Fitting a helical minibinder to a MarR family transcriptional regulator

This site posed a problem of mixed chemistry. Its helices presented leucine, isoleucine, methionine and aromatic side chains interspersed with arginine and lysine, so a binder had to cover greasy surface while living beside positive charge. The target was a MarR family transcriptional regulator from Planctomycetia, possibly a single domain of it, and the binder was a 63-residue design that met it with two helices. Every complex here was a computer model, and every binding outcome was a prediction drawn from those models rather than a measurement.

Target sequence: MNKATFDEDSFMKIFGIADKIRQTVLHTSTSKKNIALFESMTHRQHKAMLAVLLLMEENPEGTNLKTLAERMSMTVPATSVLVESMVQNNIFLRVTSPRDRRAVCIKLSDFGMSNIENMRKRMNDYVRNLYLDVTDEDKAAFCKVINQLHEKLFPNPNHI

Starting binder: MRRSLAFFLYWDYAQHELWREAEEAADDDDDEKRERLLEAAALVVVIGSFAWHLLEEEEERER

Structure prediction before any mutation:
């Protein structure tokens, strides 16, 4: 139709779009069918799951309690209580390190990983369909703006 | 796979955090802060959904 301008109506559209996505995507992640683990998880449990996932990229065998506490900006005792609750819910496992039998590693269980992957797949199906009619040109324009801002704020040492 | 999964979890966390802070601002009767937090939450949801879509597409190409 008309060439879009960013104005007051654009902000109202953003709120409406956000509300619809939040209702659909986050409602699906907390589905009334209630097979998703996320519906019973607290905010801190969710953050802990993310932290362990990211730490396992650095060490696939898992992480330790001190490292996790540091990542979460929590005390070691508080982190220990949180980890125990997630072990009892079968989201985390405590395992002995193959390299040091005295060391205990914390990692995501197969059950925890499977539920996260199922959630990701369902959300991806929704979001993929949401953006189905967005052209490659519009996607490139979005990326171009982001890259231009990034270059401006984080200048590369190769600017000779 | 893990990049898009980590992004999804962070995206969900970030919008919930902003929404809860907006409720706290409402409890404190601070309408200006509440509106700024709701605006931020809405932007996180919309921009995050698109960024996640692009990240998922990239990961599919790498596979």
């Amino acid at each position: 139709m008309n060439k879009a301008t960013f104005d007051e109506d654009s902000f109202m559209k953003i709120f409406g779009i956000a509300d619809k996505i939040r209702q659909t995507v986050l409602h699906t992640s907390t589905s009334k069918k209630n097979i998703a683990l996320f519906e019973s998880m607290t905010h801190r449990q969710h953050k802990a799951m993310l932290a362990v996932l990211l730490l396992m990229e650095e060490n696939p065998e898992g992480t330790n309690l001190k490292t996790l506490a540091e990542r979460m900006s929590m005390t070691v005792p508080a982190t220990s209580v949180l980890v125990e609750s997630m072990v009892q819910n079968n989201i985390f496992l405590r395992v002995t390190s193959p390299r040091d039998r005295r060391a205990v590693c914390i990692k995501l269980s197969d059950f925890g990983m499977s539920n996260i992957e199922n959630m990701r797949k369902r959300m991806n199906d929704y979001v993929r369909n949401l953006y189905l009619d967005v052209t490659d040109e519009d996607k490139a324009a979005f990326c171009k703006v982001i890259n231009q801002l990034h270059e401006k704020l984080f200048p590369n040492p190769n600017h000779i | 796979m893990r990049r898009s999964l980590a992004f999804f979890l962070y995206w969900d966390y970030a919008q919930h955090e902003l929404w809860r802070e907006a409720e706290e601002a409402a409890d404190d009767d601070d309408d200006e802060k509440r509106e700024r937090l709701l605006e931020a939450a809405a932007l996180v949801v919309v921009i995050g959904s698109f960024a996640w879509h692009l990240l998922e597409e990239e990961e599919e190409r790498e596979r």

Each mutant was built on the best design so far, the incumbent, and compared with it. Swaps were always in the binder.

Mutant 1. We begin on the second helix, with S to V at position 49 and W to Y at position 52. S49 had hydrogen-bonded to target Y131, while W52 lay against target R120, M123, N124 and V127. Relative to the incumbent, the pair seemed to disfavor complex formation in the model. V49 touched target I21 instead, and Y52 hydrogen-bonded to target N124 but left R120. Binder F50 also lost its backbone hydrogen bond to Y131. Valine has no hydroxyl, so losing the bonds to Y131 was a plausible cost, though neither swap was tested alone.

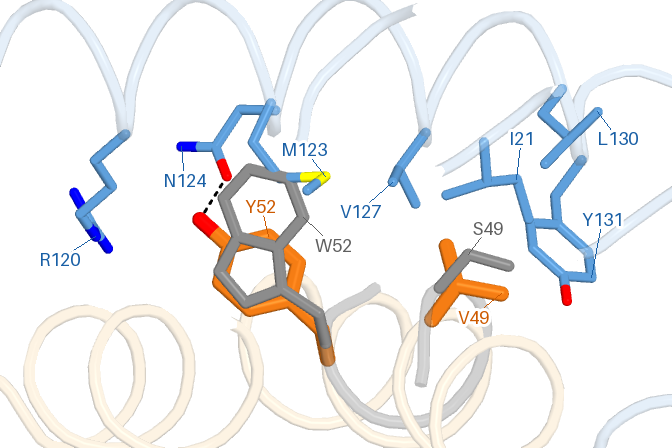
S to V at 49 and W to Y at 52 near target I21, M123, N124 and Y131, with old side chains in gray, new ones in orange and target residues in blue. Each close-up shows one of several predicted models, with close polar atoms joined by dashes; the text counts only contacts that most of the models share.

Mutant 2. Next came D to E at position 12, on the first helix, and F to V at position 50. D12 had only grazed target L26 and H46; F50 had nestled among target Y131, V134, K139 and F142. Under these swaps, predicted binding was worse. E12 reached target F38, while V50 kept its backbone bond but lost V134 and K139. Valine may have been too small for that space, or the longer acid unwelcome at 12.

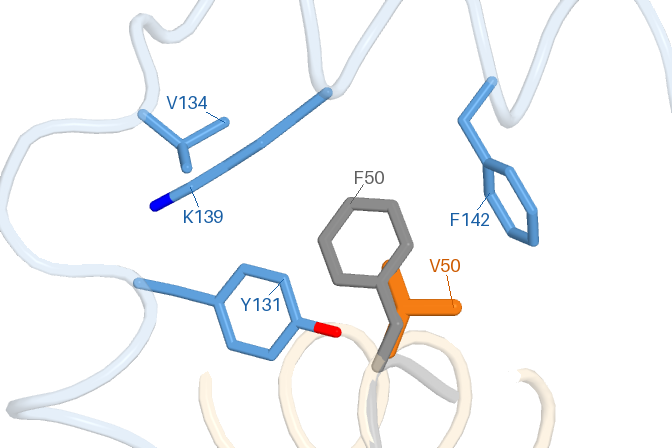
F to V at 50, with target Y131, V134, K139 and F142.

Mutant 3. This combined R to K at position 2, in the opening loop, with A to M at position 42, on the second helix. R2 had no stable partner, and A42 touched target F15. The swaps rendered the binder less potent at binding, by prediction. M42 added contact with target A18, but K2 sat near target R120. Repulsion between those positive charges may have outweighed the extra packing.

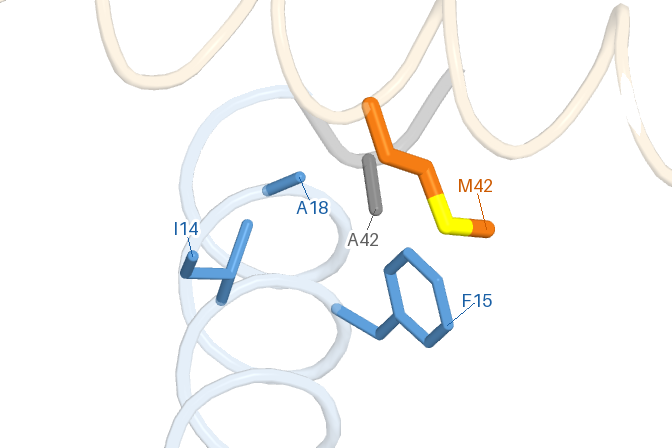
A to M at 42, with target I14, F15 and A18.

Mutant 4. Here the swaps were L to F at position 9 and V to W at position 46. L9 had rested on target F38, H46, M49 and L50, and V46 on target I17 and A18. Compared with the incumbent, they seemed to strongly disfavor the modeled complex. The mutant could not be placed reliably, so there were no contacts to interpret. Both swaps added bulk at already packed positions, which suggested crowding at one or both.

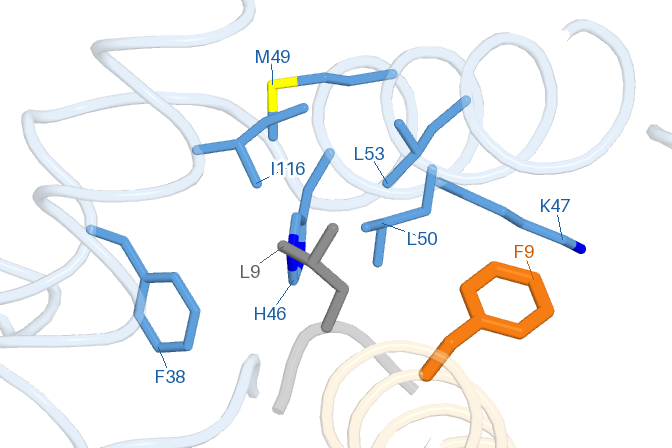
L to F at 9, with target F38, H46, M49 and L50.

Mutant 5. A single swap, L to M at position 9, replaced the same leucine lying against target F38, H46, M49 and L50. Under this swap, predicted binding was essentially unaffected. M9 retained target L50 and exchanged the other partners for I116. A flexible, nonpolar chain of similar size apparently served about as well.

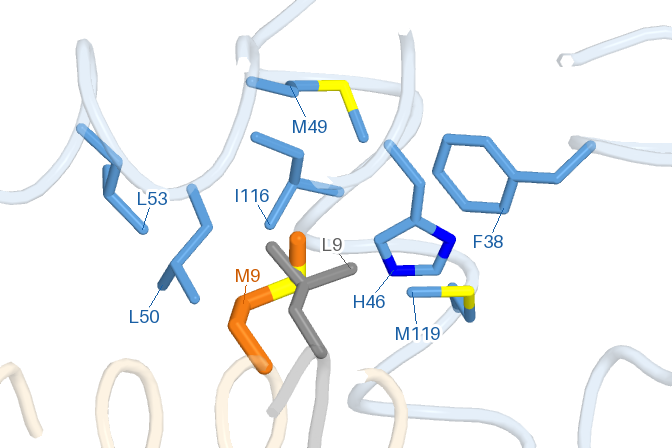
L to M at 9, with target M49, L50, L53 and I116.

Mutant 6. This paired F to Y at position 50 with E to Q at position 60, late in the second helix. F50 had packed around target Y131 and F142 and bonded to Y131 through its backbone; E60 had formed a salt bridge with target R128. The pair rendered the binder less potent in the prediction. Y50 hydrogen-bonded to the backbone of target K139 but lost V134 and the bond to Y131. Q60 held R128 by a hydrogen bond only. Either the shifted ring or the missing charge could have been responsible.

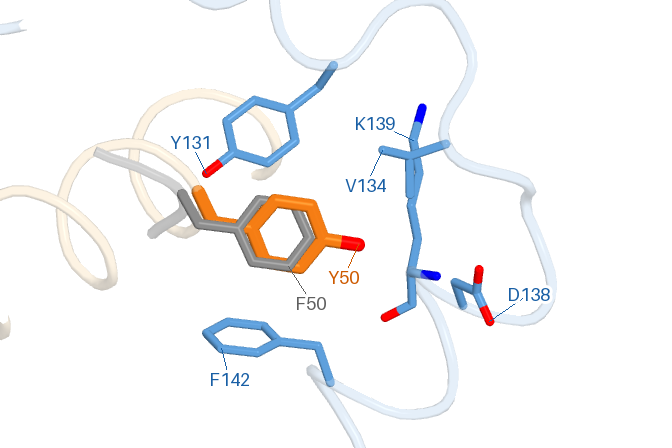
F to Y at 50, with target Y131, V134, K139 and F142.

Mutant 7. E to H at position 56 replaced a second-helix glutamate that touched target N124 and formed a salt bridge with target R120. Relative to the incumbent, the swap was predicted to disfavor complex formation. H56 kept only N124, and the bridge from binder E60 to target R128 vanished too. Histidine carries no negative charge, so the inference was that this arginine-lined edge preferred an acid.

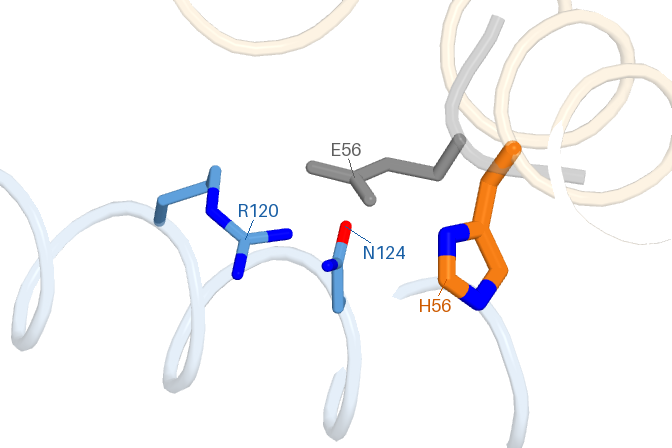
E to H at 56, with target R120 and N124.

Mutant 8. D to Q at position 12 replaced the aspartate that had just brushed target L26 and H46. Under this swap, predicted binding was better, and the mutant became the incumbent. Q12 packed against target L50, and the first helix resettled. Binder L9 and Y10 met target L54, and the backbone of binder M1 bonded to target E57, while binder L5 loosened from target I116 and R120. A longer, neutral but still polar side chain probably suited this partly greasy spot better than a short acid.

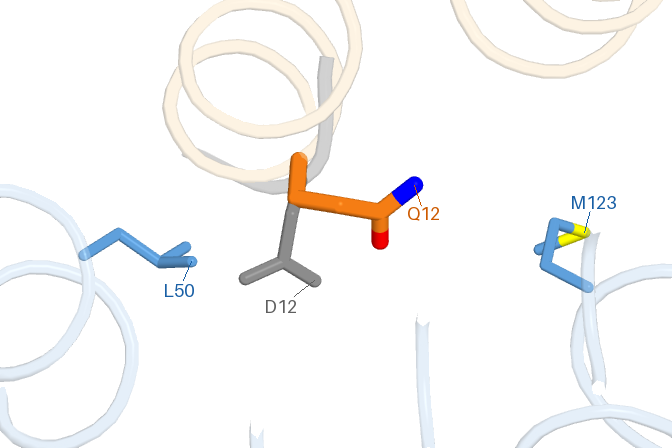
D to Q at 12, with target L50 and M123 and the old binder laid onto the new pose.

Mutant 9. Two first-helix swaps followed, L to T at position 5 and W to Y at position 19. L5 by then hardly reached target R120, and W19 lay against target R22 and H43. Together they rendered the binder more potent in the model, and both were carried forward. T5 packed against R120, while Y19 kept its predecessor's partners and added a hydrogen bond to R22. Smaller, more polar residues may have suited these arginine neighbors, although the credit could not be divided.

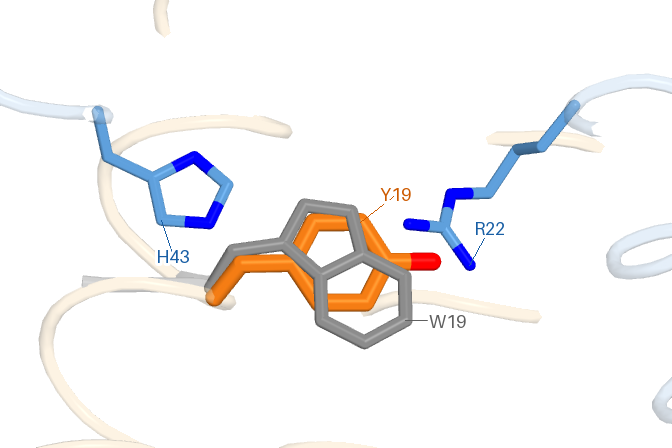
W to Y at 19, with target R22 and H43.

Mutant 10. This joined M to L at position 1 with L to Q at position 54. Binder M1 had touched target E57 and bonded to it through the backbone; binder L54, on the second helix, had covered target K139 and F142. Against the incumbent, the swaps seemed to strongly disfavor the predicted complex. L1 gained target L53 and M113 but lost the bond, and the first helix slipped off target L54. Q54 lost F142. Uncovering that aromatic ring and unseating the helix were both plausible causes.

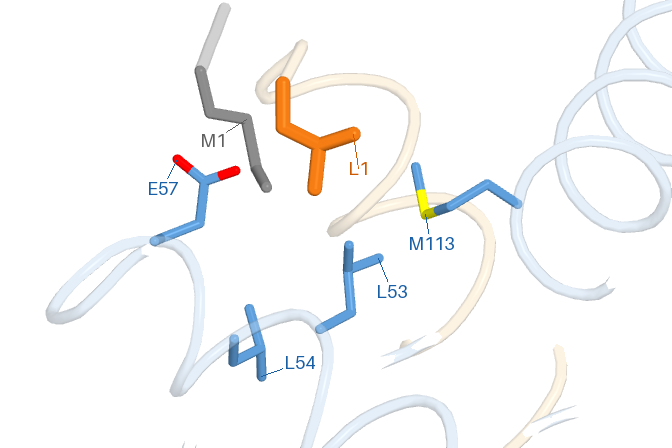
M to L at 1, with target L53, L54, E57 and M113.

Mutant 11. Next were R to G at position 20 and W to F at position 52. R20, on the first helix, had sat close to positively charged target R44 and K47, and W52 against target R120, M123, N124 and V127. Under the pair, modeled binding was better, and this became the incumbent. F52 preserved the tryptophan's contacts. G20 scarcely touched target H43, to which binder E23 now hydrogen-bonded, though binder E17 lost a salt bridge to K47 and Y19 its bond to R22. Relief of charge repulsion was a likely contributor, but the smaller ring may also have helped.

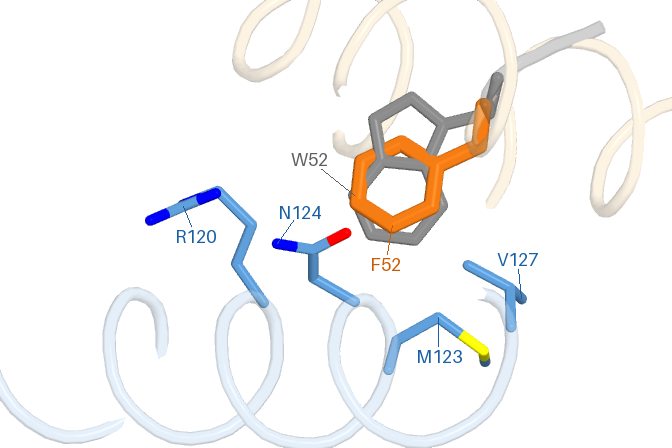
W to F at 52, with target R120, M123, N124 and V127.

Mutant 12. The swaps were F to D at position 8 and E to L at position 56. F8, on the first helix, had lain across target M119, R120 and M123, while E56 paired with R120. They rendered the binder far less potent, as predicted from the model. D8 was left almost out of reach, and L56 touched only target N124. Removing a ring from the methionines and an acid from the arginine probably both hurt, the latter echoing mutant 7.

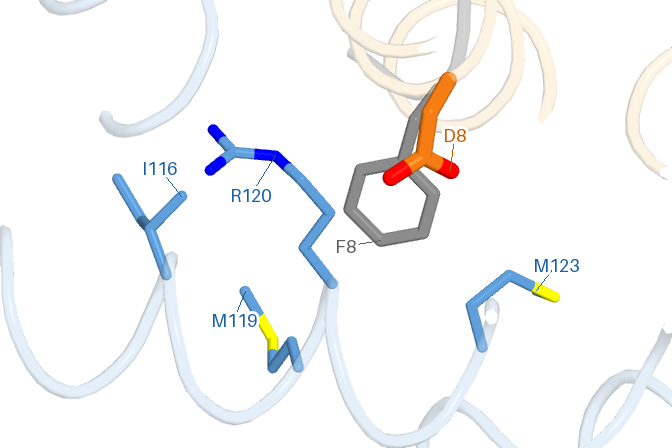
F to D at 8, with target M119, R120 and M123.

Mutant 13. Q to L at position 12 replaced the glutamine resting on target L50. Relative to the incumbent, it seemed to disfavor complex formation in the model. L12 turned to target F38, as E12 had earlier. Binder L9 left target L54, binder Y13 lost a hydrogen bond to the backbone of target R71, and binder H16 left target K47, although binder T5 gained hydrogen bonds. Glutamine's advantage therefore seemed to lie in how it seated the helix, beyond simply being uncharged.

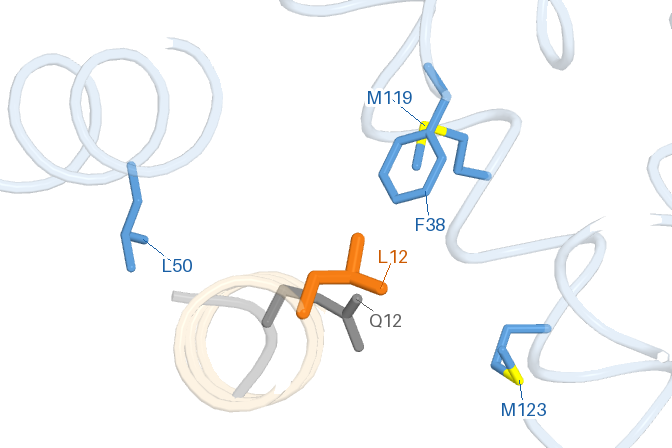
Q to L at 12, with target F38, L50, M119 and M123.

Mutant 14. On the second helix came E to F at position 39 and F to L at position 50. E39 had touched target F15, and F50 target Y131, K139 and F142. Under these swaps, predicted binding was about the same, and the incumbent stayed. F39 added target F11; L50 of the binder lost K139 but kept F142 and the backbone bond to Y131. Leucine may have been an adequate filler, or a gain at 39 may have masked a loss at 50.

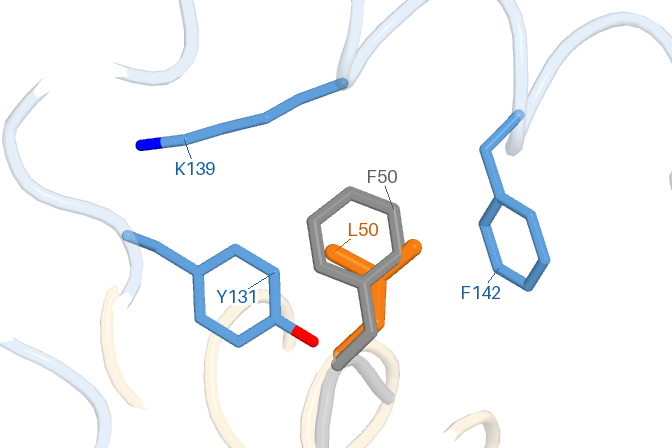
F to L at 50, with target Y131, K139 and F142.

Mutant 15. This combined T to N at position 5 with Y to L at position 19. T5 had leaned on target R120, and Y19 on target R22 and H43. The pair rendered the binder less potent by prediction. N5 bonded to R120 and touched target I116, but L19 lost H43 and only skimmed R22. Binder L9 left target L53 and L54, and binder M1 lost its bond to target E57. Displacement of the first helix may have cost more than the new bond supplied.

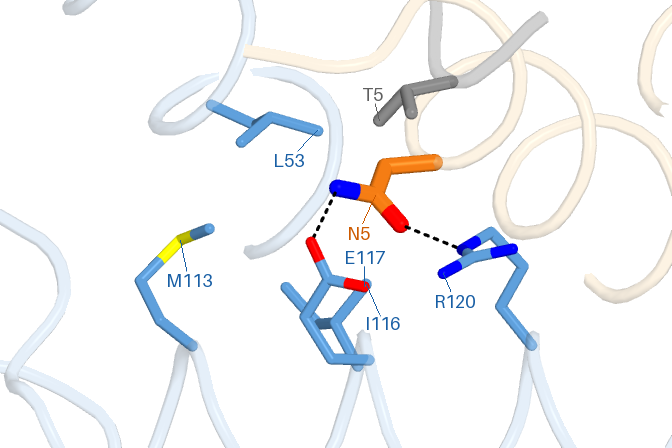
T to N at 5, with target I116, E117 and R120.

Mutant 16. E to Q at position 57 replaced a second-helix glutamate that formed a salt bridge with target K139. Relative to the incumbent, it seemed to leave the predicted complex about as favorable. Q57 still held K139 through a hydrogen bond, so a neutral polar partner was apparently enough for this lysine.

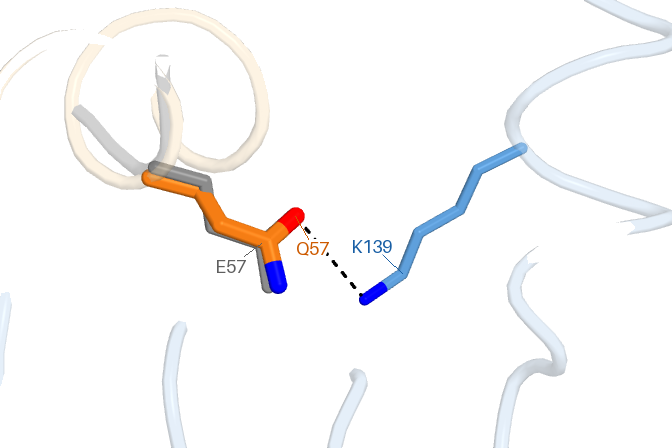
E to Q at 57, with target K139.

Mutant 17. Y to V at position 19 replaced the ring lying against target R22 and H43. Under this swap, predicted binding was largely unaffected, and the incumbent stayed. V19 retained H43 but not R22, and binder Q12 lost touch with target L50; the contacts did not explain why this cost so little. The ring appeared dispensable, hinting that mutant 15 suffered from its swap at position 5 or from leucine's particular shape.

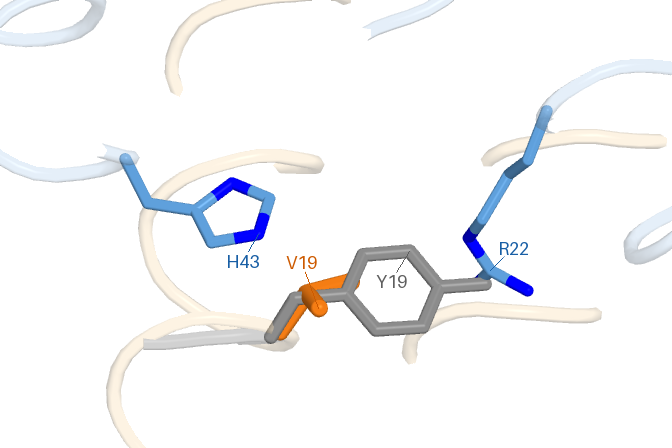
Y to V at 19, with target R22 and H43.

The best design overall was mutant 11, carrying L to T at position 5, D to Q at 12, W to Y at 19, R to G at 20 and W to F at 52. It was predicted to bind far better than the starting design, with a confidently modeled interface.

Final binder: MRRSTAFFLYWQYAQHELYGEAEEAADDDDDEKRERLLEAAALVVVIGSFAFHLLEEEEERER

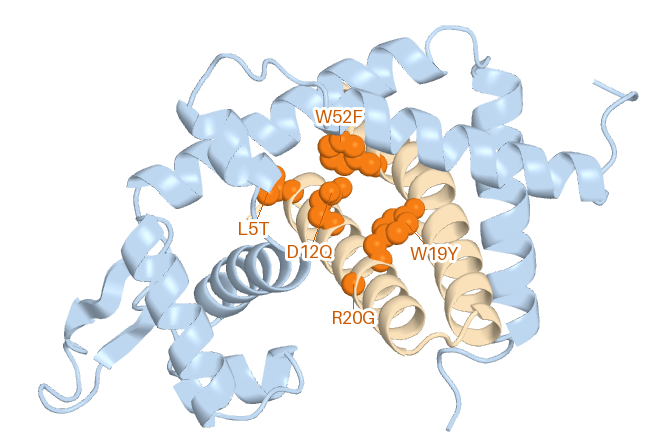
The whole final complex, with the target in pale blue, the binder in pale orange and side chains that differ from the start as orange spheres.

So what did this target want? The predictions favored a nonpolar core: binder F8 and F52 around target M123, leucine or methionine at 9, a compact V46 against target I17 and A18, and F50 and L54 against target F142. They favored keeping the hydrogen bonds from binder S49 and the backbone at 50 to target Y131. Much of this rested on paired swaps. The clearest single-swap preferences were glutamine at 12, over aspartate or leucine, and glutamate at 56, over histidine, facing target R120. The best design also kept M1, a small polar T5 and an acidic E60 opposite target R128, while positions 19 and 57 tolerated alternatives. The predictions argued against positive charge beside target R44, K47 or R120, added bulk at 9 and 46 together, and polar replacements at 8 or 54.